Mutations in a nanobody modelled against a Bacillales replication-relaxation protein

An isoleucine at the end of a short helix marks this site on the replication-relaxation protein from Bacillales, with aromatic side chains of the nanobody binder gathered around it. All structures here are computed, so every effect on binding is a prediction.

Target sequence: MNINMKDKKREEAILLSLRRCDYLTREQLQKMHNLGQTRNAQRILYSMSEYVSSFTDEKKKIYYLNAEGRERVQAEKVRKKTAMVTHYLMRNDLFIIKGRPSTWENEVKIELPGTKTSIIADAAYTFNKIHCFVEVDYKQSMRKNAAKIKKYQQLSTINPQFNLIWVTTTHYRKNKIESLCAELNYKAYLWEDLK

Starting binder, numbered sequentially along the chain: EVQLVESGGGVVQPGGSLRLSCAASGFTISSYYMYWYRQAAGIERELIASIFTDGRTYYVDSVKGRFTISRDNSENTMYLQMNSLRAEDTGLYYCASLDPDPFRVSDDTFYWGQGTLVTVSS

Here is the predicted structure of the unmutated complex.
Amino acid sequence: MNINMKDKKREEAILLSLRRCDYLTREQLQKMHNLGQTRNAQRILYSMSEYVSSFTDEKKKIYYLNAEGRERVQAEKVRKKTAMVTHYLMRNDLFIIKGRPSTWENEVKIELPGTKTSIIADAAYTFNKIHCFVEVDYKQSMRKNAAKIKKYQQLSTINPQFNLIWVTTTHYRKNKIESLCAELNYKAYLWEDLK
Amino acid sequence: EVQLVESGGGVVQPGGSLRLSCAASGFTISSYYMYWYRQAAGIERELIASIFTDGRTYYVDSVKGRFTISRDNSENTMYLQMNSLRAEDTGLYYCASLDPDPFRVSDDTFYWGQGTLVTVSS
Repeated sequence: MNINMKDKKREEAILLSLRRCDYLTREQLQKMHNLGQTRNAQRILYSMSEYVSSFTDEKKKIYYLNAEGRERVQAEKVRKKTAMVTHYLMRNDLFIIKGRPSTWENEVKIELPGTKTSIIADAAYTFNKIHCFVEVDYKQSMRKNAAKIKKYQQLSTINPQFNLIWVTTTHYRKNKIESLCAELNYKAYLWEDLK
Repeated sequence: EVQLVESGGGVVQPGGSLRLSCAASGFTISSYYMYWYRQAAGIERELIASIFTDGRTYYVDSVKGRFTISRDNSENTMYLQMNSLRAEDTGLYYCASLDPDPFRVSDDTFYWGQGTLVTVSS
């Protein structure tokens, strides 16, 4: 068995996942890269410390590319410890459970023709030629969520061929979002159900 | 070579009717999303009606029940029937189109006509 070649392919795949996803927990990396059980995953990630840094947030270890890792995989975006980490982790849990679509893009700008209105979706991907737009709700005001949903309603008057996907944290918030989305093709998820 | 040419604008009294036409060339209107926009003085251009490839329509609340968007695929022409016209309907009316395949929402894939003026006054 050529362990060096398999280890190097897995390391590269992990670095590319961090480039795409910005921040990932050990559990998320285990799901994406078949890292076995907790102790083995911890050992593998520790061995990558030349390229991967971590910090603790809410008792979870969060991994991201350091400068050497960004250089190795030609990542231009610099990420630092941020209050928005949970938002990104929620987005990434949806990415994983949807099977890591190859068309997935983060922070997608949608310009509405004939207006000055635009939407920045947290992510977008394509399923059976239909665009799916992803919105993550972590402690955001429901008034801000409603305003964004009104922009998607405006989009549907121009081009109705899309699905709107929300990820949120409580049944109360999910019910409110579903009520606001009633005229759209939508799906709302509880983050707990995506983990 | 996509071209959209509006016609049928004019001066009409309140309560009157007017029918706008949009002749399309360079594409088949049954394959495109088609729209009417209007622009009143001092106001940004606004979408007022849409017709999609499957025949579904959308109307902004201010014209719903008074205006009807339609198309004649054999003439490659879209229409806006405007009834019960009001002074606030005065403005420049544009037809527009979008190729929906692949999914797009940007100004560089949106085609505009030159506009036709509608004046509602006594």

That isoleucine, target I158, meets binder Y35, F52 and F110. Binder L47, S50 and Y58 contact the adjacent target T157, while CDR3 reaches the target's strands.

In round 1, F103L is predicted to be a strongly affinity-reducing mutation. Binder F103 in CDR3 rests against target H131, F133 and N159, whereas the leucine variant cannot be placed reliably. The starting loop may depend on the larger ring.

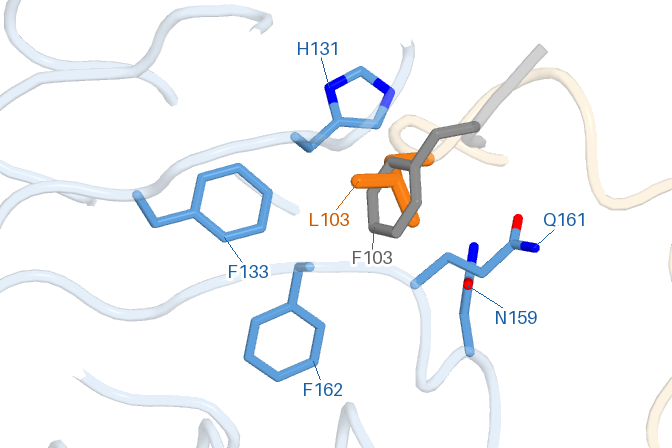
F103L, with the old side chain gray, the new one orange, and target residues including H131, F133 and N159 blue. Each close-up shows one of several predicted models, with close polar atoms joined by dashes; the description keeps to bonds found in a majority of the models.

In round 2, introducing F103Q and D107H lowers predicted affinity. The pair replaces the same ring and a CDR3 aspartate that touches target P113 and hydrogen-bonds to the G114 backbone. No dependable pose results, and the mutations' effects cannot be separated.

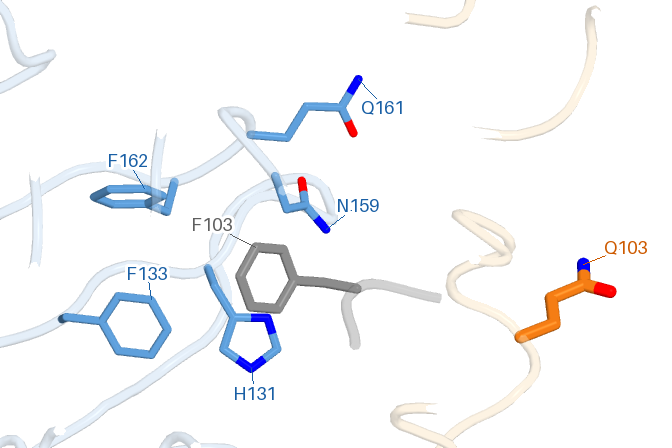
F103Q laid onto the earlier pose, near target H131, F133 and N159.

The P102T form in round 3 is predicted to grip the target much more tightly and becomes the working design. The CDR3 proline has no lasting target contact, but the threonine's backbone hydrogen-bonds to target H131. Binder R104 also gains a salt bridge to target E105 and contact with V108. Replacing proline frees a backbone amide and may let the loop settle against the strands.

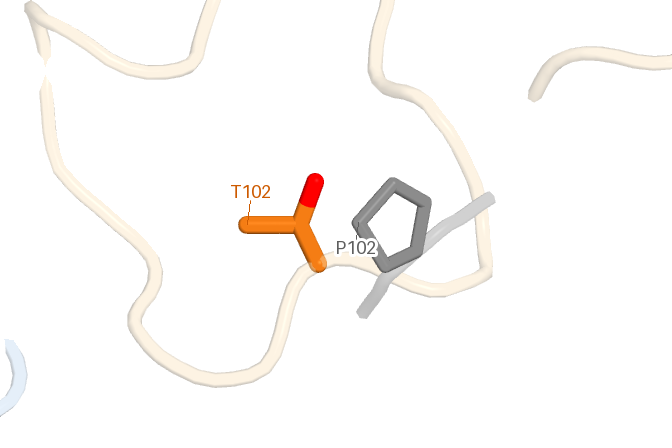
P102T, with no target residue close enough to draw.

In round 4, R104Y is an affinity-reducing mutation in the model. Tyrosine at this CDR3 position still lies against target V108 but loses the salt bridge to E105, suggesting that the charge matters.

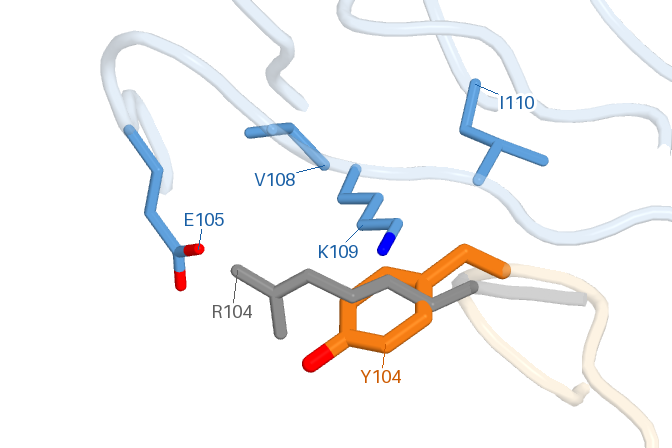
R104Y beside target E105, V108, K109 and I110.

Introducing V105R in round 5 lowers computed affinity. The CDR3 valine pairs its backbone with that of target E111 and touches P113 and L155. Arginine holds no stable contact, the pose shifts, and binder T102 loses its bond to target H131. A long, charged side chain probably suits this nonpolar spot poorly.

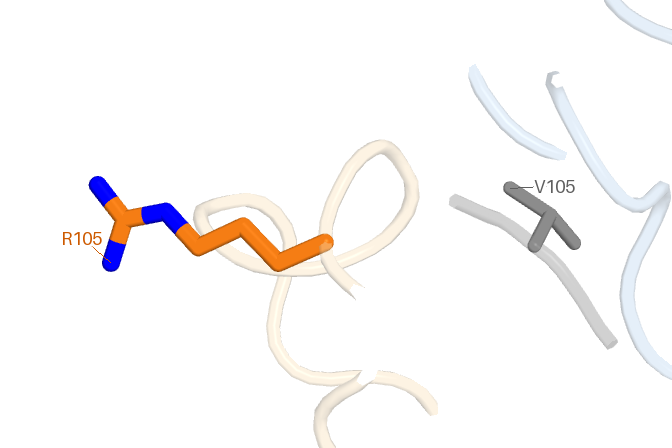
V105R, with the old binder laid onto the new pose and no target residue near enough to draw.

In round 6, the form carrying Y35A and F110W is expected to grip far less tightly. Binder Y35 in CDR1 touches target I158 and hydrogen-bonds to its backbone, while F110 in CDR3 spans target P113 and I158. The variant's placement is uncertain, and the lost tyrosine, the bulkier ring or both could be responsible.

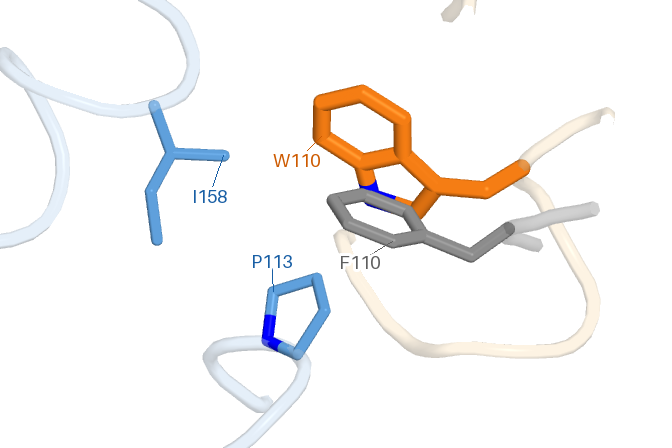
F110W beside target P113 and I158.

In round 7, Y58D is predicted to be sharply affinity-reducing. The CDR2 tyrosine lies against target T157, which aspartate hardly reaches. Binder F52 also loses contact with target T157 and I158, so the tyrosine may support its aromatic neighbour.

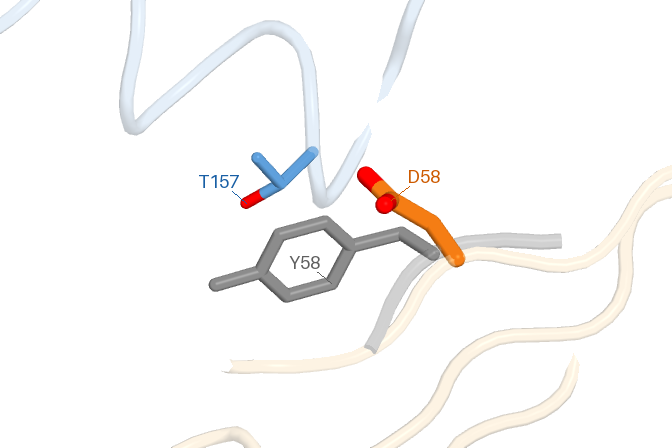
Y58D beside target T157.

Introducing D107E in round 8 leaves predicted affinity about the same, and it is not kept. Glutamate retains the hydrogen bond to the target G114 backbone but gives up contact with P113, apparently at little net cost.

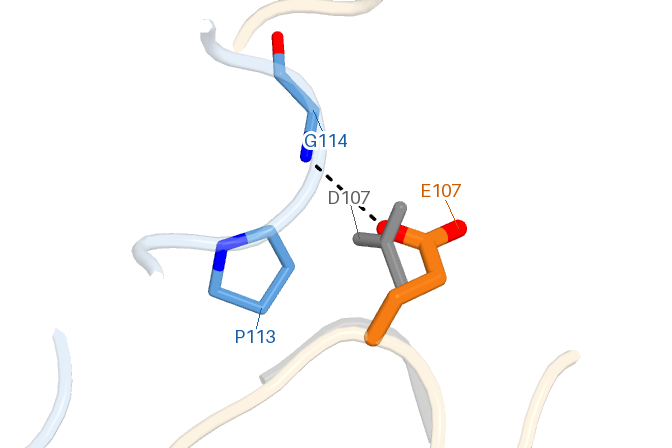
D107E beside target P113 and G114.

The R104F form in round 9 grips much less tightly in the model. Like tyrosine, phenylalanine keeps the contact with target V108 but cannot form a salt bridge with E105, again pointing to the charge.

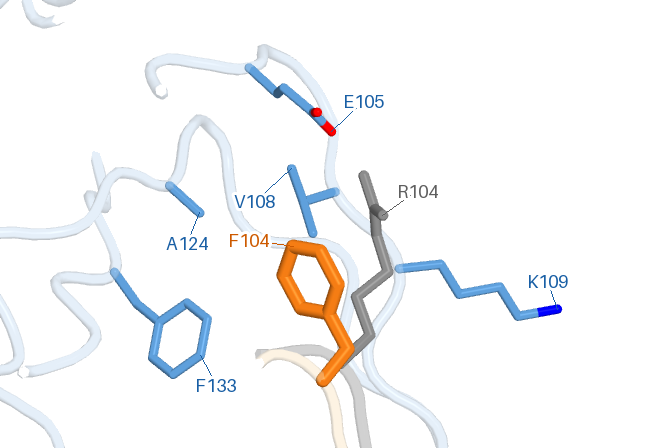
R104F with target residues including E105, V108 and F133.

In round 10, Y58S is computed to be strongly affinity-reducing. Serine only grazes target T157, and binder F52 again loses its hold on target T157 and I158. Since a neutral residue fares as aspartate does, the missing ring is the likely common cause.

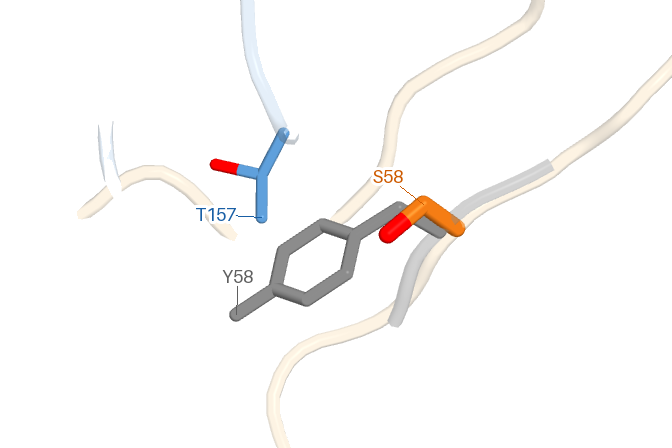
Y58S beside target T157.

Introducing F103L and D107E together in round 11 raises predicted affinity, and both enter the working design. Binder F103 by now contacts target A124, Y125, H131 and F133; leucine trades Y125 for V108. Binder E107 only brushes target E111, P113 and G114, without the aspartate's hydrogen bond. Because D107E alone is neutral, the leucine's fit in this largely nonpolar patch probably contributes. Its opposite effect in round 1 suggests that it depends on binder T102, E107 or both.

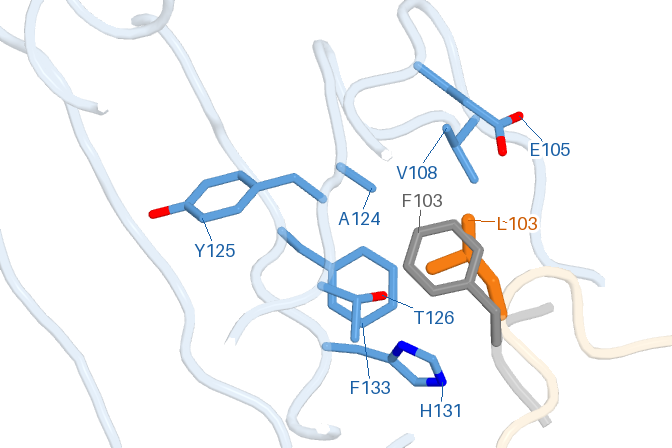
F103L among target residues including V108, A124, H131 and F133.

In round 12, the form with L103E and F110W is predicted to grip far less tightly. Glutamate exchanges the leucine's packing for a backbone hydrogen bond to target T126, and the binder loses its T102 bond to target H131 and its R104 salt bridge. Tryptophan keeps the contacts with target P113 and I158. This casts suspicion on the glutamate, although neither mutation is tested alone.

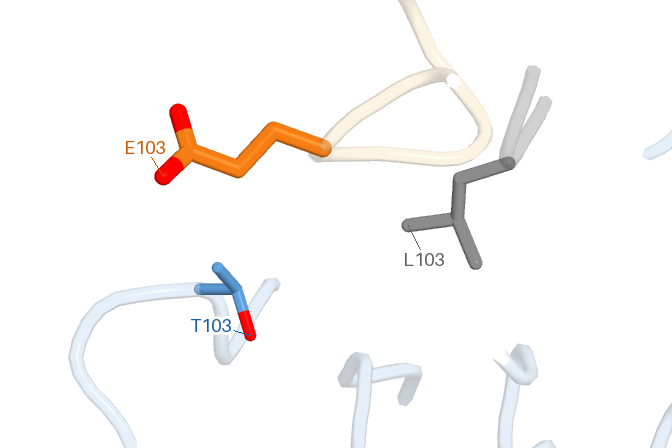
L103E near target T103, with the old binder laid onto the new pose.

In round 13, Y33H is an affinity-enhancing mutation in the model and joins the working design. This CDR1 histidine keeps the tyrosine's hydrogen bond to target N159 and its packing against N159 and P160, but drops the bond to Q161. Binder L98 and the P100 backbone now reach target N159, and binder Y37 bonds to the target P113 backbone. The smaller ring may allow a closer approach.

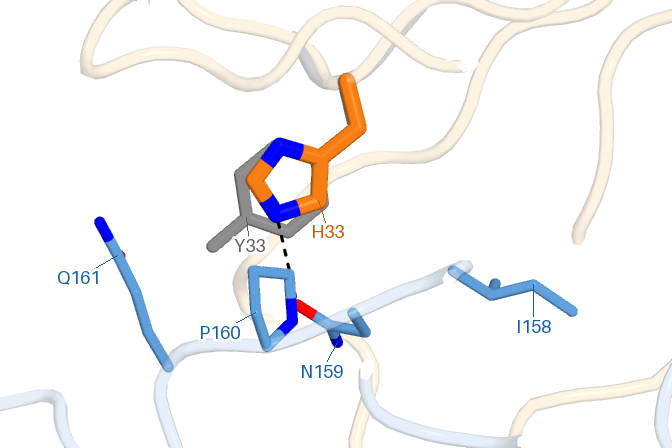
Y33H beside target I158, N159, P160 and Q161.

Introducing L103D in round 14 greatly lowers predicted affinity. Aspartate gives up the leucine's packing and only skims target T126 and H131, while binder P100, D101 and T102 lose backbone hydrogen bonds to the target. A charge here seems to unseat the neighbouring loop.

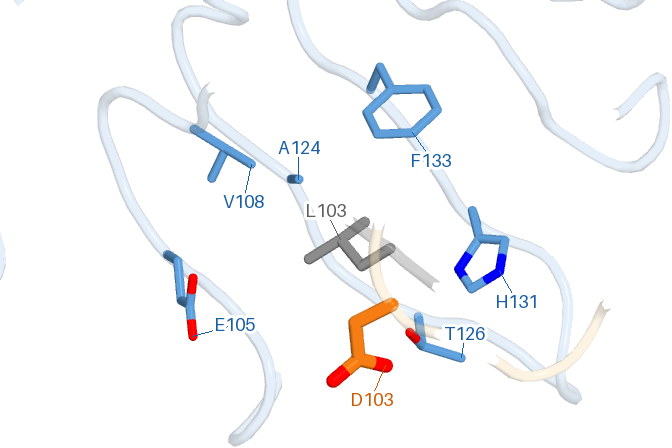
L103D with target residues including V108, T126, H131 and F133.

In round 15, the form with Y58F and L103K is expected to grip much less tightly. Phenylalanine preserves the contact with target T157. Lysine leaves the nonpolar patch to pair with target E105 and hydrogen-bond to the target T103 backbone, and the same loop bonds vanish as in round 14. That resemblance implicates the lysine, without clearing Y58F.

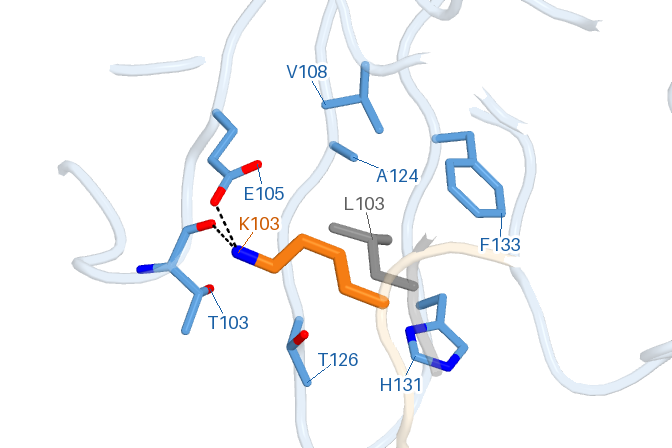
L103K with target residues including T103, E105, V108 and F133.

In round 16, R104Y on the current working design is predicted to be strongly affinity-reducing. Tyrosine touches target V108 and now hydrogen-bonds to E105, apparently a poor substitute for the salt bridge. Binder L98 and T102 also lose contacts with target N159.

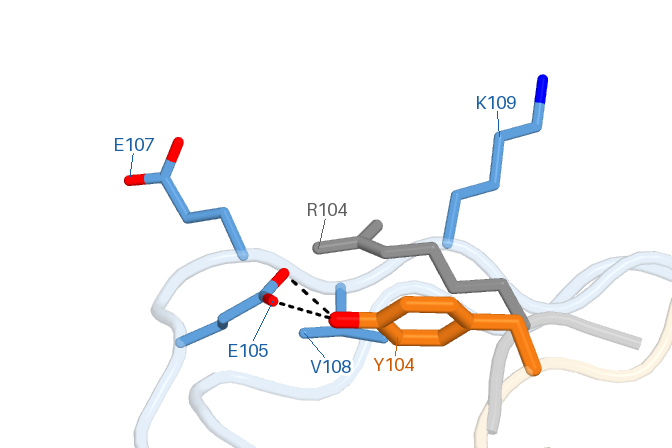
R104Y beside target E105, E107, V108 and K109.

Introducing R104K in round 17 keeps computed affinity about level, and arginine stays. Lysine preserves both the salt bridge to target E105 and the contact with V108, supporting the inference that positive charge is what counts here.

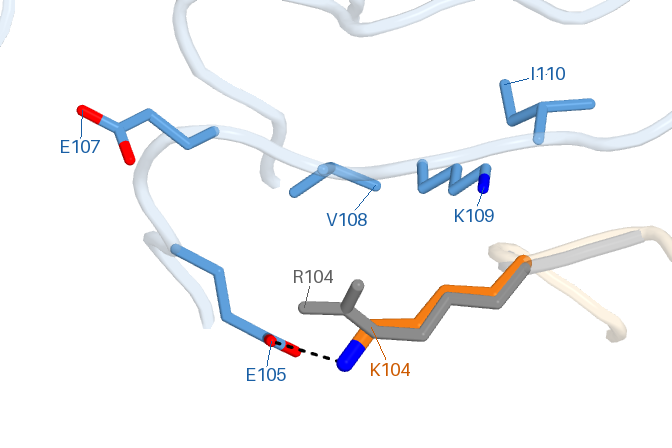
R104K with target residues including E105, V108 and I110.

The best design overall carries Y33H, P102T, F103L and D107E. It is predicted to bind far better than the start, with a confidently modelled interface.

Final sequence: EVQLVESGGGVVQPGGSLRLSCAASGFTISSYHMYWYRQAAGIERELIASIFTDGRTYYVDSVKGRFTISRDNSENTMYLQMNSLRAEDTGLYYCASLDPDTLRVSEDTFYWGQGTLVTVSS

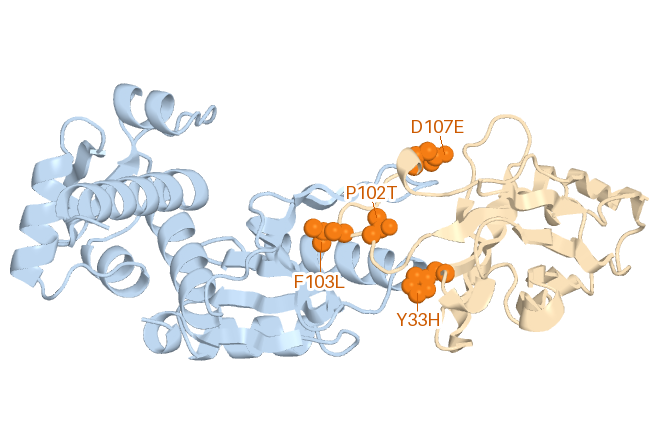
The final complex, with the target pale blue, the binder pale orange and side chains that differ from the start as orange spheres.

The predictions favor a binder that covers target T157 to P160 with rings: histidine over tyrosine at binder position 33, tyrosine at 58, and the retained Y35, F52 and F110, whose separate contributions are untested. Along the target's strands, they favor threonine over proline at binder position 102, within a loop whose backbone bonds to target H131 and N159. In that loop, alongside binder E107, leucine at 103 suits the patch formed by target V108, A124, H131 and F133. Arginine or lysine at 104 pairs with target E105, and valine at 105 keeps its backbone against target E111. The predictions argue against small polar residues at binder position 58, either charge at 103, uncharged aromatics at 104 and arginine at 105.